# Shaping a nanobody against a peptidase A2 domain-containing protein

The target is a peptidase A2 domain-containing protein from Alicyclobacillaceae.

Target sequence: MRIEYSNGLLLASLTITYRGQSKIIDRMAIDTGAAHTIIVSDAVDDIGIAFKIGDPINRSFGVGGTDYAFEKTVDSLKFGEFQMTSKQLDFGQIDWDINGLIGLDILIPGRFLIDLDTMDITNKID

Starting nanobody, numbered sequentially along the chain: QVQLQESGGGLVQPGGSLRLSCAASGFTSSIYASSWVRQAPGEGREWVSSIFVGSGTIYYDDSVKGRFTIARDNVKNTLYLLMDSLKSDDTAVYYCTTFIDDDERGIAEYVWGQGTQVTVSS

The two are predicted to dock like this:
Amino acid sequence: MRIEYSNGLLLASLTITYRGQSKIIDRMAIDTGAAHTIIVSDAVDDIGIAFKIGDPINRSFGVGGTDYAFEKTVDSLKFGEFQMTSKQLDFGQIDWDINGLIGLDILIPGRFLIDLDTMDITNKID
Amino acid sequence: QVQLQESGGGLVQPGGSLRLSCAASGFTSSIYASSWVRQAPGEGREWVSSIFVGSGTIYYDDSVKGRFTIARDNVKNTLYLLMDSLKSDDTAVYYCTTFIDDDERGIAEYVWGQGTQVTVSS
Repeated sequence: MRIEYSNGLLLASLTITYRGQSKIIDRMAIDTGAAHTIIVSDAVDDIGIAFKIGDPINRSFGVGGTDYAFEKTVDSLKFGEFQMTSKQLDFGQIDWDINGLIGLDILIPGRFLIDLDTMDITNKID
Repeated sequence: QVQLQESGGGLVQPGGSLRLSCAASGFTSSIYASSWVRQAPGEGREWVSSIFVGSGTIYYDDSVKGRFTIARDNVKNTLYLLMDSLKSDDTAVYYCTTFIDDDERGIAEYVWGQGTQVTVSS
């Protein structure tokens, strides 16, 4: 999968499905310093992901600093050829012009390789 | 522990204004977000607005956007709801609630106040 290098960030797209509705979210920053993936809530409100009282609230940490985010479980996500089902994700706001952070909770299980010479991210399938 | 006490409810005419307050006490450093929730007679609880600690991100239910303003005084640990252009549909008990996360005590939960009555009638 192709990576865009922009303003010091490695950008890619993530697809999520929530209650049967799918969205491709562009401008997700690849962040090996983030333990958990976070998505900007404005990027996904059109598929019905919005804060509701009773949602767990997590402390989110990553390249954009520290903030608080609400948690939802999505039906599935796809990043490159890697897929997960019933994935808990964080949703909130990020000050930077990005739609979220792709963290280790995707990068490690997906066995991803980041090639900064070719600007590609691939997963070790085998 | 966090305790919440609401105040500022009352009887007001349509088009009027009220300011609700919610004083938080106890381990207020464990508060991650604060919210207003309302419940009309015979109905379920309806979320009104939330403010998240840190960046101060604010969310409103569509029914109150442009009429209600949530704010938090971090020094006094007090949550506010400024209600303008009140309608009869806004009649409800208004609850303050906070999400707390205290790793030292193993707590991650919503804490609720007792509520304050707002009545909008002519």

All structures and binding effects here come from computation, not measurement, and may be mistaken.

## The CDR loops and the target's charged and aromatic surfaces

Variant 1 applies Y32I+T57K+D103Q to the starting nanobody, and the modelled interaction gets much stronger. In CDR2, T57 rests against target Q93, whereas K57 forms salt bridges with target D42 and D45. In CDR3, Q103 reaches target R59, where D103 has no lasting partner, and binder D101 also pairs with that arginine. The smaller I32 in CDR1 keeps target Y68 but gives up target I57 and R59. Charge pairing by the lysine is a plausible source of the gain, though no change is isolated. All three carry forward in the incumbent, the best design so far.

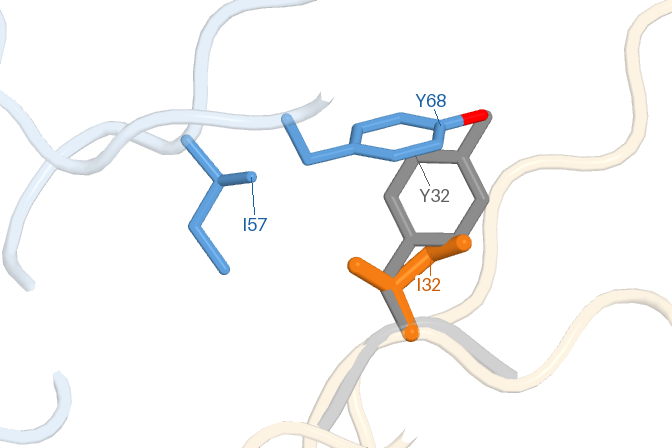
Y32I beside target I57 and Y68, with the old binder laid onto the new pose; the old side chain is gray, the new one orange and the target's residues blue. In every panel, a dashed line is a polar contact in that particular model; the text follows the consensus of the predictions, so the two can differ.

Variant 2 makes Y59L+Q103D, and the predicted effect is strongly negative. The incumbent's Y59, in CDR2, lies against target A50, F51 and F70, while its Q103 meets target R59. The variant cannot be placed reliably on the target, so its contacts are unknown. Leucine may cover this hydrophobic patch less well than a flat ring, but the reversal at 103 could also contribute.

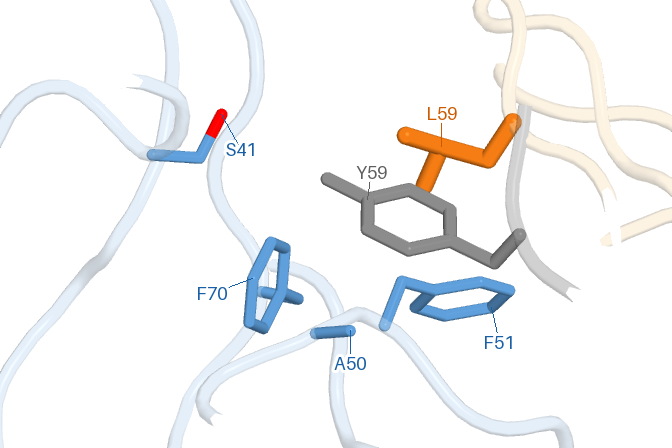
Y59L with target S41, A50, F51 and F70.

Variant 3, S35G+S50M, is expected to hurt considerably. Binder S35 in CDR1 only grazes target F51 and I53, and glycine loses even that. In CDR2, M50 touches target F51 just as serine does. Meanwhile, binder F52 leaves target F70, and binder K57 loses its salt bridge to target D45. The longer methionine may crowd the interface, or glycine may loosen the nanobody's backbone. Neither change is kept.

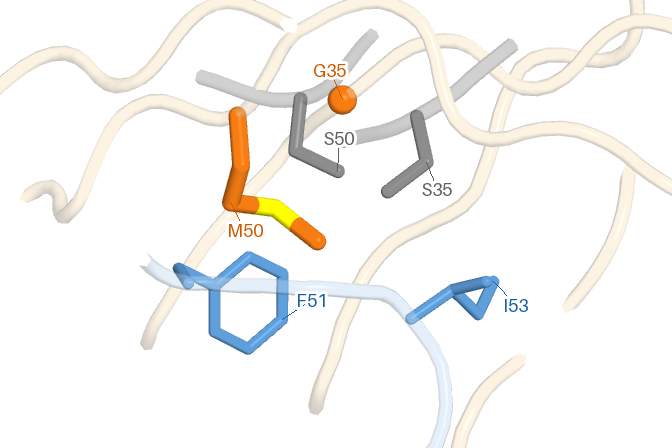
S35G+S50M near target F51 and I53.

With I32L+K57R in variant 4, the modelled interaction gets much weaker. No dependable arrangement emerges to show what becomes of the contact between binder I32 and target Y68, or of the salt bridges from binder K57. Leucine preserves hydrophobicity and arginine preserves charge, so side-chain shape probably matters at one or both positions. The incumbent stays.

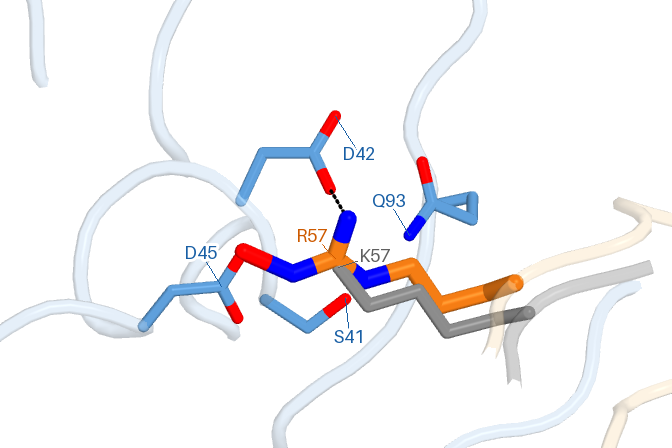
K57R among target S41, D42, D45 and Q93.

Variant 5 introduces I32T+F99Y, with a large negative predicted effect. Both positions keep their partners: T32 touches target Y68, and Y99 in CDR3 touches target I57. Elsewhere, binder K57 loses target D45, binder D101 loses a hydrogen bond to target Y68, and binder Q103 leaves target R59. New contacts from binder F52 to target Y68, and from binder Y110 to target G54 and the D55 backbone, do not compensate. Each change puts a hydroxyl into a nonpolar side chain, and shielding those groups from water may be costly.

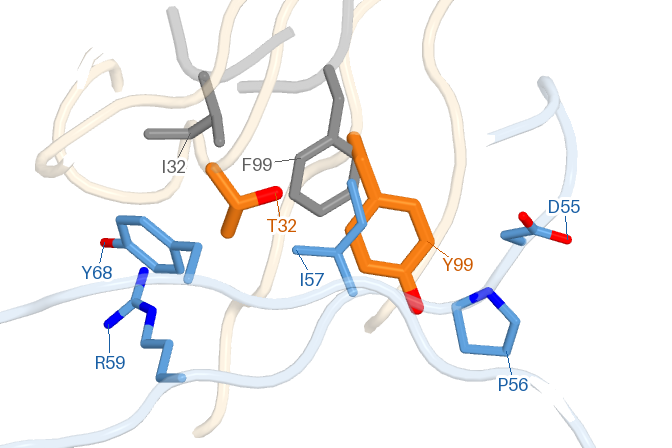
I32T+F99Y with target D55, P56, I57, R59 and Y68.

Variant 6 carries I32L+K57T and is expected to hurt greatly. Its position on the target is uncertain, but a short, neutral threonine cannot reproduce the lysine's salt bridges to target D42 and D45. That is a reasonable explanation, although I32L, shared with variant 4, could be harmful in its own right.

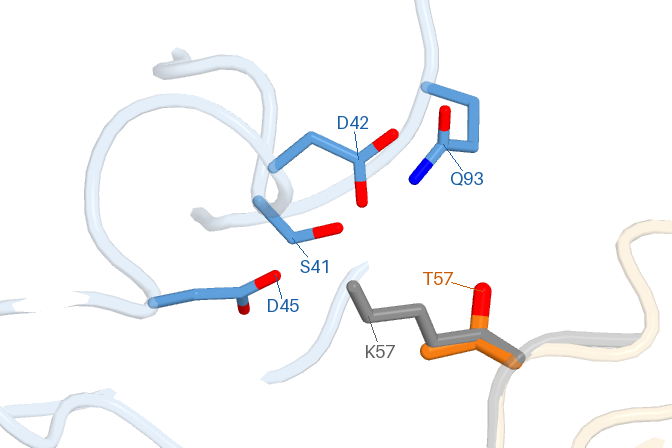
K57T near target S41, D42, D45 and Q93, with the variant laid onto the earlier design's pose.

In variant 7, I32L+K57T+F99W, the modelled interaction is far weaker than the incumbent's. Tryptophan enlarges the ring that, as F99, leans on target I57. Again there is no trustworthy placement. The larger ring does not rescue the other two changes, and its own effect cannot be read against that background. Variant 1 remains the incumbent.

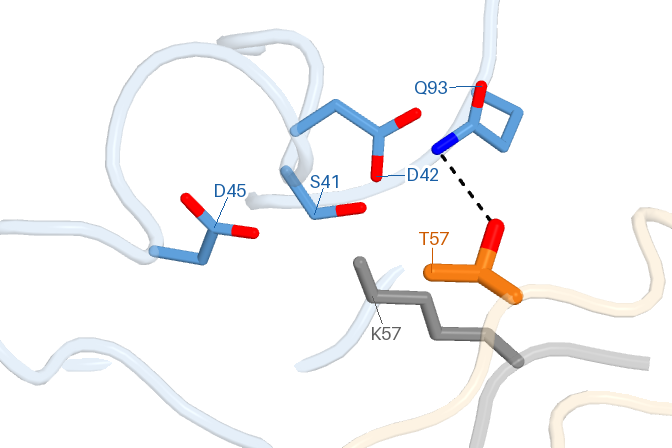
K57T alongside target S41, D42, D45 and Q93.

## Binder position 52 and the target's strands

Variant 8 makes F52W+I100T, and the predicted effect is positive. In CDR2, F52 contacts target F51, I57 and F70. W52 retains these and extends to target Y68 and A69, while binder K57 also settles against target D42. Position 100 in CDR3 has no persistent target contact before or after. The broad indole ring, covering more hydrophobic surface, is therefore the likelier contributor, although an indirect effect of T100 is possible. Both changes enter the new incumbent.

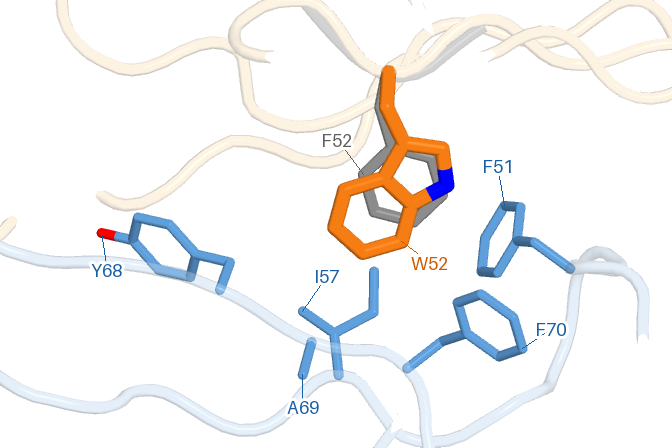
F52W with target F51, I57, Y68, A69 and F70.

W52Y+Q103W, variant 9, makes the modelled interaction much weaker. Of the whole patch that W52 covers, Y52 keeps only target F51. W103 lies against target R59 but lacks the hydrogen bonds that Q103 makes to target R59 and Y68 in this incumbent. Lost packing and lost polar contacts may both count, and aromatic character alone does not appear to preserve the fit at 52.

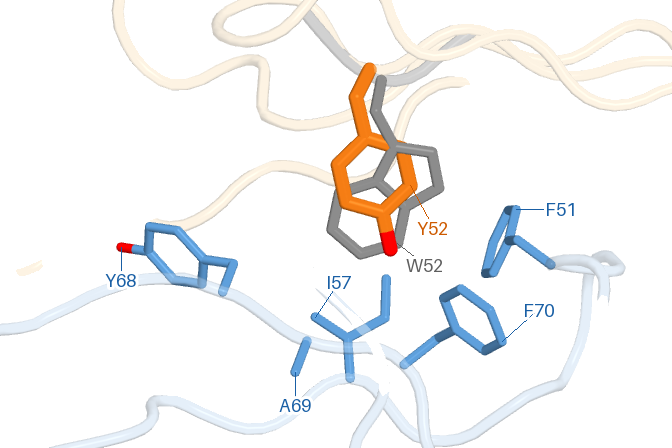
W52Y beside target F51, I57, Y68, A69 and F70.

Variant 10, A33I+G54R, is expected to help. Neither original residue engages the target consistently. I33 in CDR1 now reaches target F51 and I57, on the same surface as binder W52, while R54 in CDR2 forms salt bridges with target D67 and D95. Binder Y59 gains a hydrogen bond to target S41, and binder K57 loses its close packing on target D42 but keeps the charge pairing. Each new side chain suits its neighbours, nonpolar against nonpolar and basic against acidic, so either or both may account for the gain. This variant becomes the incumbent.

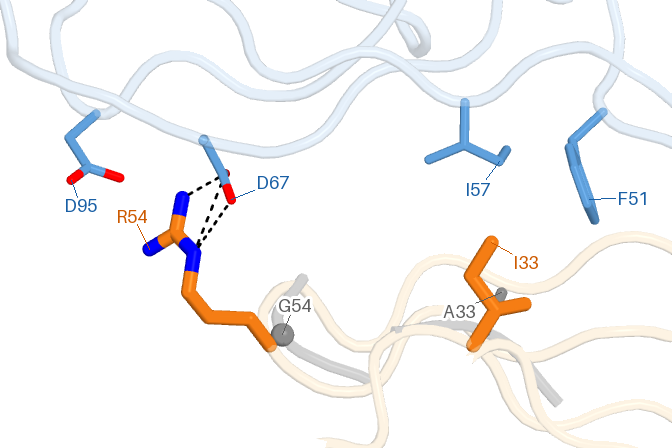
A33I+G54R with target F51, I57, D67 and D95.

For variant 11, I33F+W52V, the predicted effect is sharply negative. F33 touches target F51 and I57, as isoleucine does, but V52 holds none of the tryptophan's contacts. Target I53 also trades its contact with binder V37 for one with binder S35. A larger residue at 33 apparently cannot make up for a small one at 52, which agrees with the pattern in variants 8 and 9. The incumbent is unchanged.

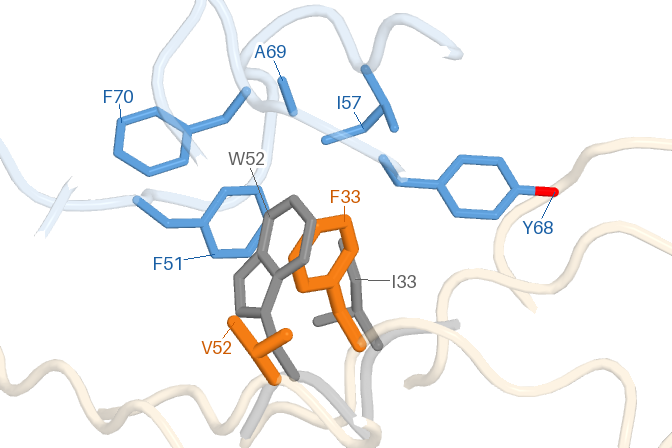
I33F+W52V near target F51, I57, Y68, A69 and F70.

## Binder position 59 and the patch around target F51

Variant 12 combines S35D+Y59L, and the modelled interaction weakens greatly. The incumbent's Y59 hydrogen-bonds to target S41 and covers target A50, F51 and F70, whereas L59 retains only target F51. D35 presses against target I53, bringing a charge to a nonpolar side chain. In the nanobody framework, V37 loses target I53 and W47 loses target K52. Either change could plausibly be responsible.

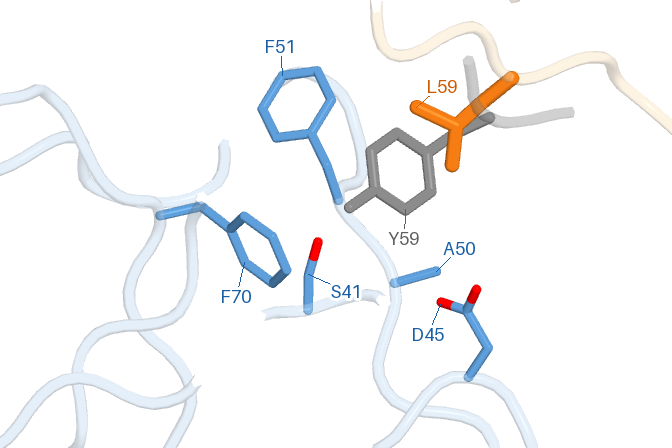
Y59L with target S41, D45, A50, F51 and F70.

Variant 13, I33L+Y59L, is expected to hurt substantially. L59 again touches only target F51, and L33 keeps that residue but loses target I57. Binder S50 and W52 both come away from target F51, and binder W47 from target K52. Added contacts from binder K57 to target Q93 and binder Y110 to target G54 are not enough. The spread of the losses suggests that the side chains around target F51 depend on one another for their fit.

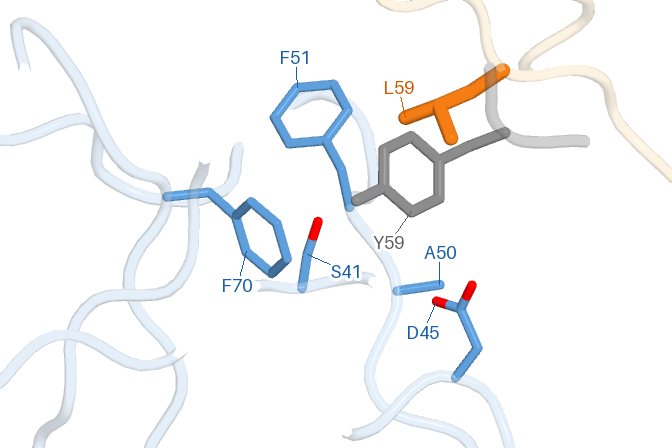
Y59L beside target S41, D45, A50, F51 and F70.

The predicted effect of Y59L+Y110W, variant 14, is strongly negative. In CDR3, W110 keeps the tyrosine's contact with target I53 and adds target F51, but L59 shows the same reduced reach as before. The framework contacts lost in variant 12 disappear again, and binder Q103 no longer rests on target R59. Y59L has now accompanied a large predicted loss with four different partner changes. It is the likely common cause, even though it is never tested alone.

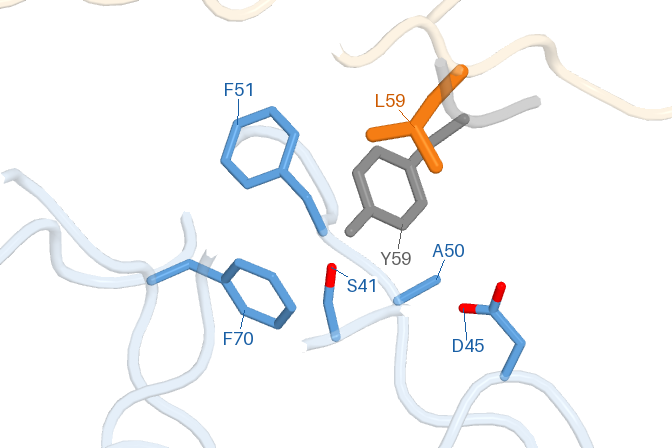
Y59L near target S41, D45, A50, F51 and F70.

## CDR3 beside target R59 and Y68

Variant 15 makes Y59I+D101M, and the modelled interaction gets far weaker. The incumbent's D101 both touches and hydrogen-bonds to target Y68, and methionine is a poor substitute for such an acceptor. Isoleucine at 59, like leucine, lacks the tyrosine's ring and hydroxyl. These explanations rest on chemistry alone, because the variant has no reliable bound arrangement. Variant 10 remains the incumbent.

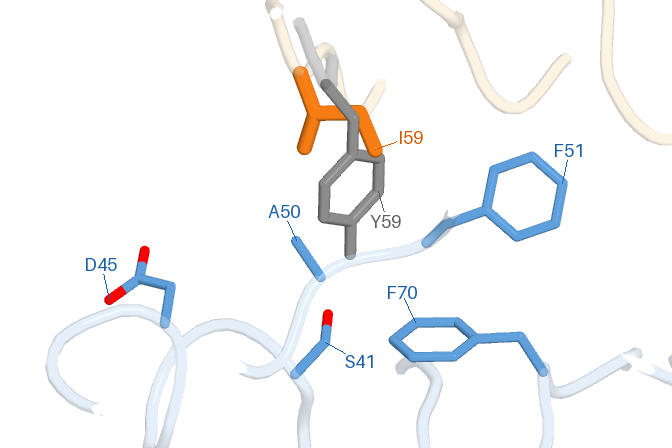
Y59I with target S41, D45, A50, F51 and F70.

Variant 16 brings S30G+I58T+Q103E, and the predicted effect is roughly neutral. Binder positions 30 in CDR1 and 58 in CDR2 have no steady partner in either design. E103 forms a salt bridge with target R59, replacing the glutamine's packing there and its hydrogen bond to target Y68. Binder R54 also gains packing against target D67, and binder K57 against target S41. The gains and losses may simply balance, and the incumbent is retained.

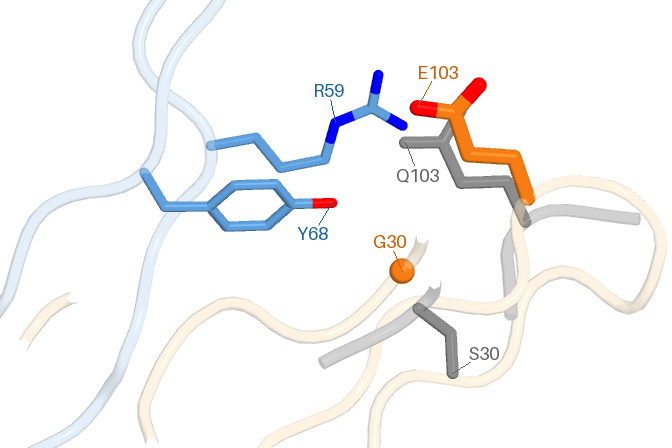
S30G+Q103E with target R59 and Y68.

## The interface as a whole

The best design is variant 10, which carries Y32I+A33I+F52W+G54R+T57K+I100T+D103Q relative to the start. Its modelled interaction is much stronger than the starting nanobody's, and its interface is predicted with confidence.

Final sequence: QVQLQESGGGLVQPGGSLRLSCAASGFTSSIIISSWVRQAPGEGREWVSSIWVRSGKIYYDDSVKGRFTIARDNVKNTLYLLMDSLKSDDTAVYYCTTFTDDQERGIAEYVWGQGTQVTVSS

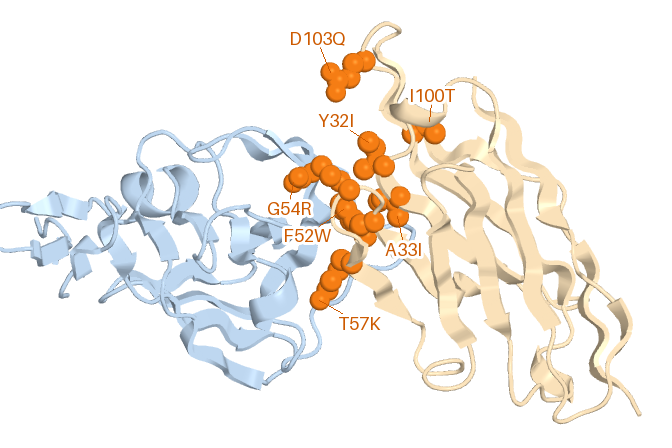
The final complex, with the target pale blue, the binder pale orange and the side chains that differ from the start as orange spheres.

The predictions favor a closely fitted hydrophobic centre on target F51, I57, Y68 and F70. The binder supplies it with a broad tryptophan at 52 and a tyrosine at 59 whose hydroxyl can reach target S41. Isoleucines at 32 and 33 and phenylalanine at 99 extend this surface, while binder V37, W47 and Y110 gather around target I53.

Around that centre, they favor complementary polar groups: lysine at 57 for target D42 and D45, arginine at 54 for target D67 and D95, and aspartate at 101 for target Y68. Either glutamine or glutamate appears acceptable at 103, beside target R59.

They disfavor designs with smaller residues at 52, aliphatic residues at 59, added hydroxyls at 32 and 99, or replacements for the small serines at 35 and 50. Even leucine for isoleucine at 32 or 33, and arginine for lysine at 57, occur only in variants predicted to be much weaker. Because every change comes with others, the firmest advice follows the recurring patterns: keep W52 and Y59, and pair the target's nearby aspartates with positive charge.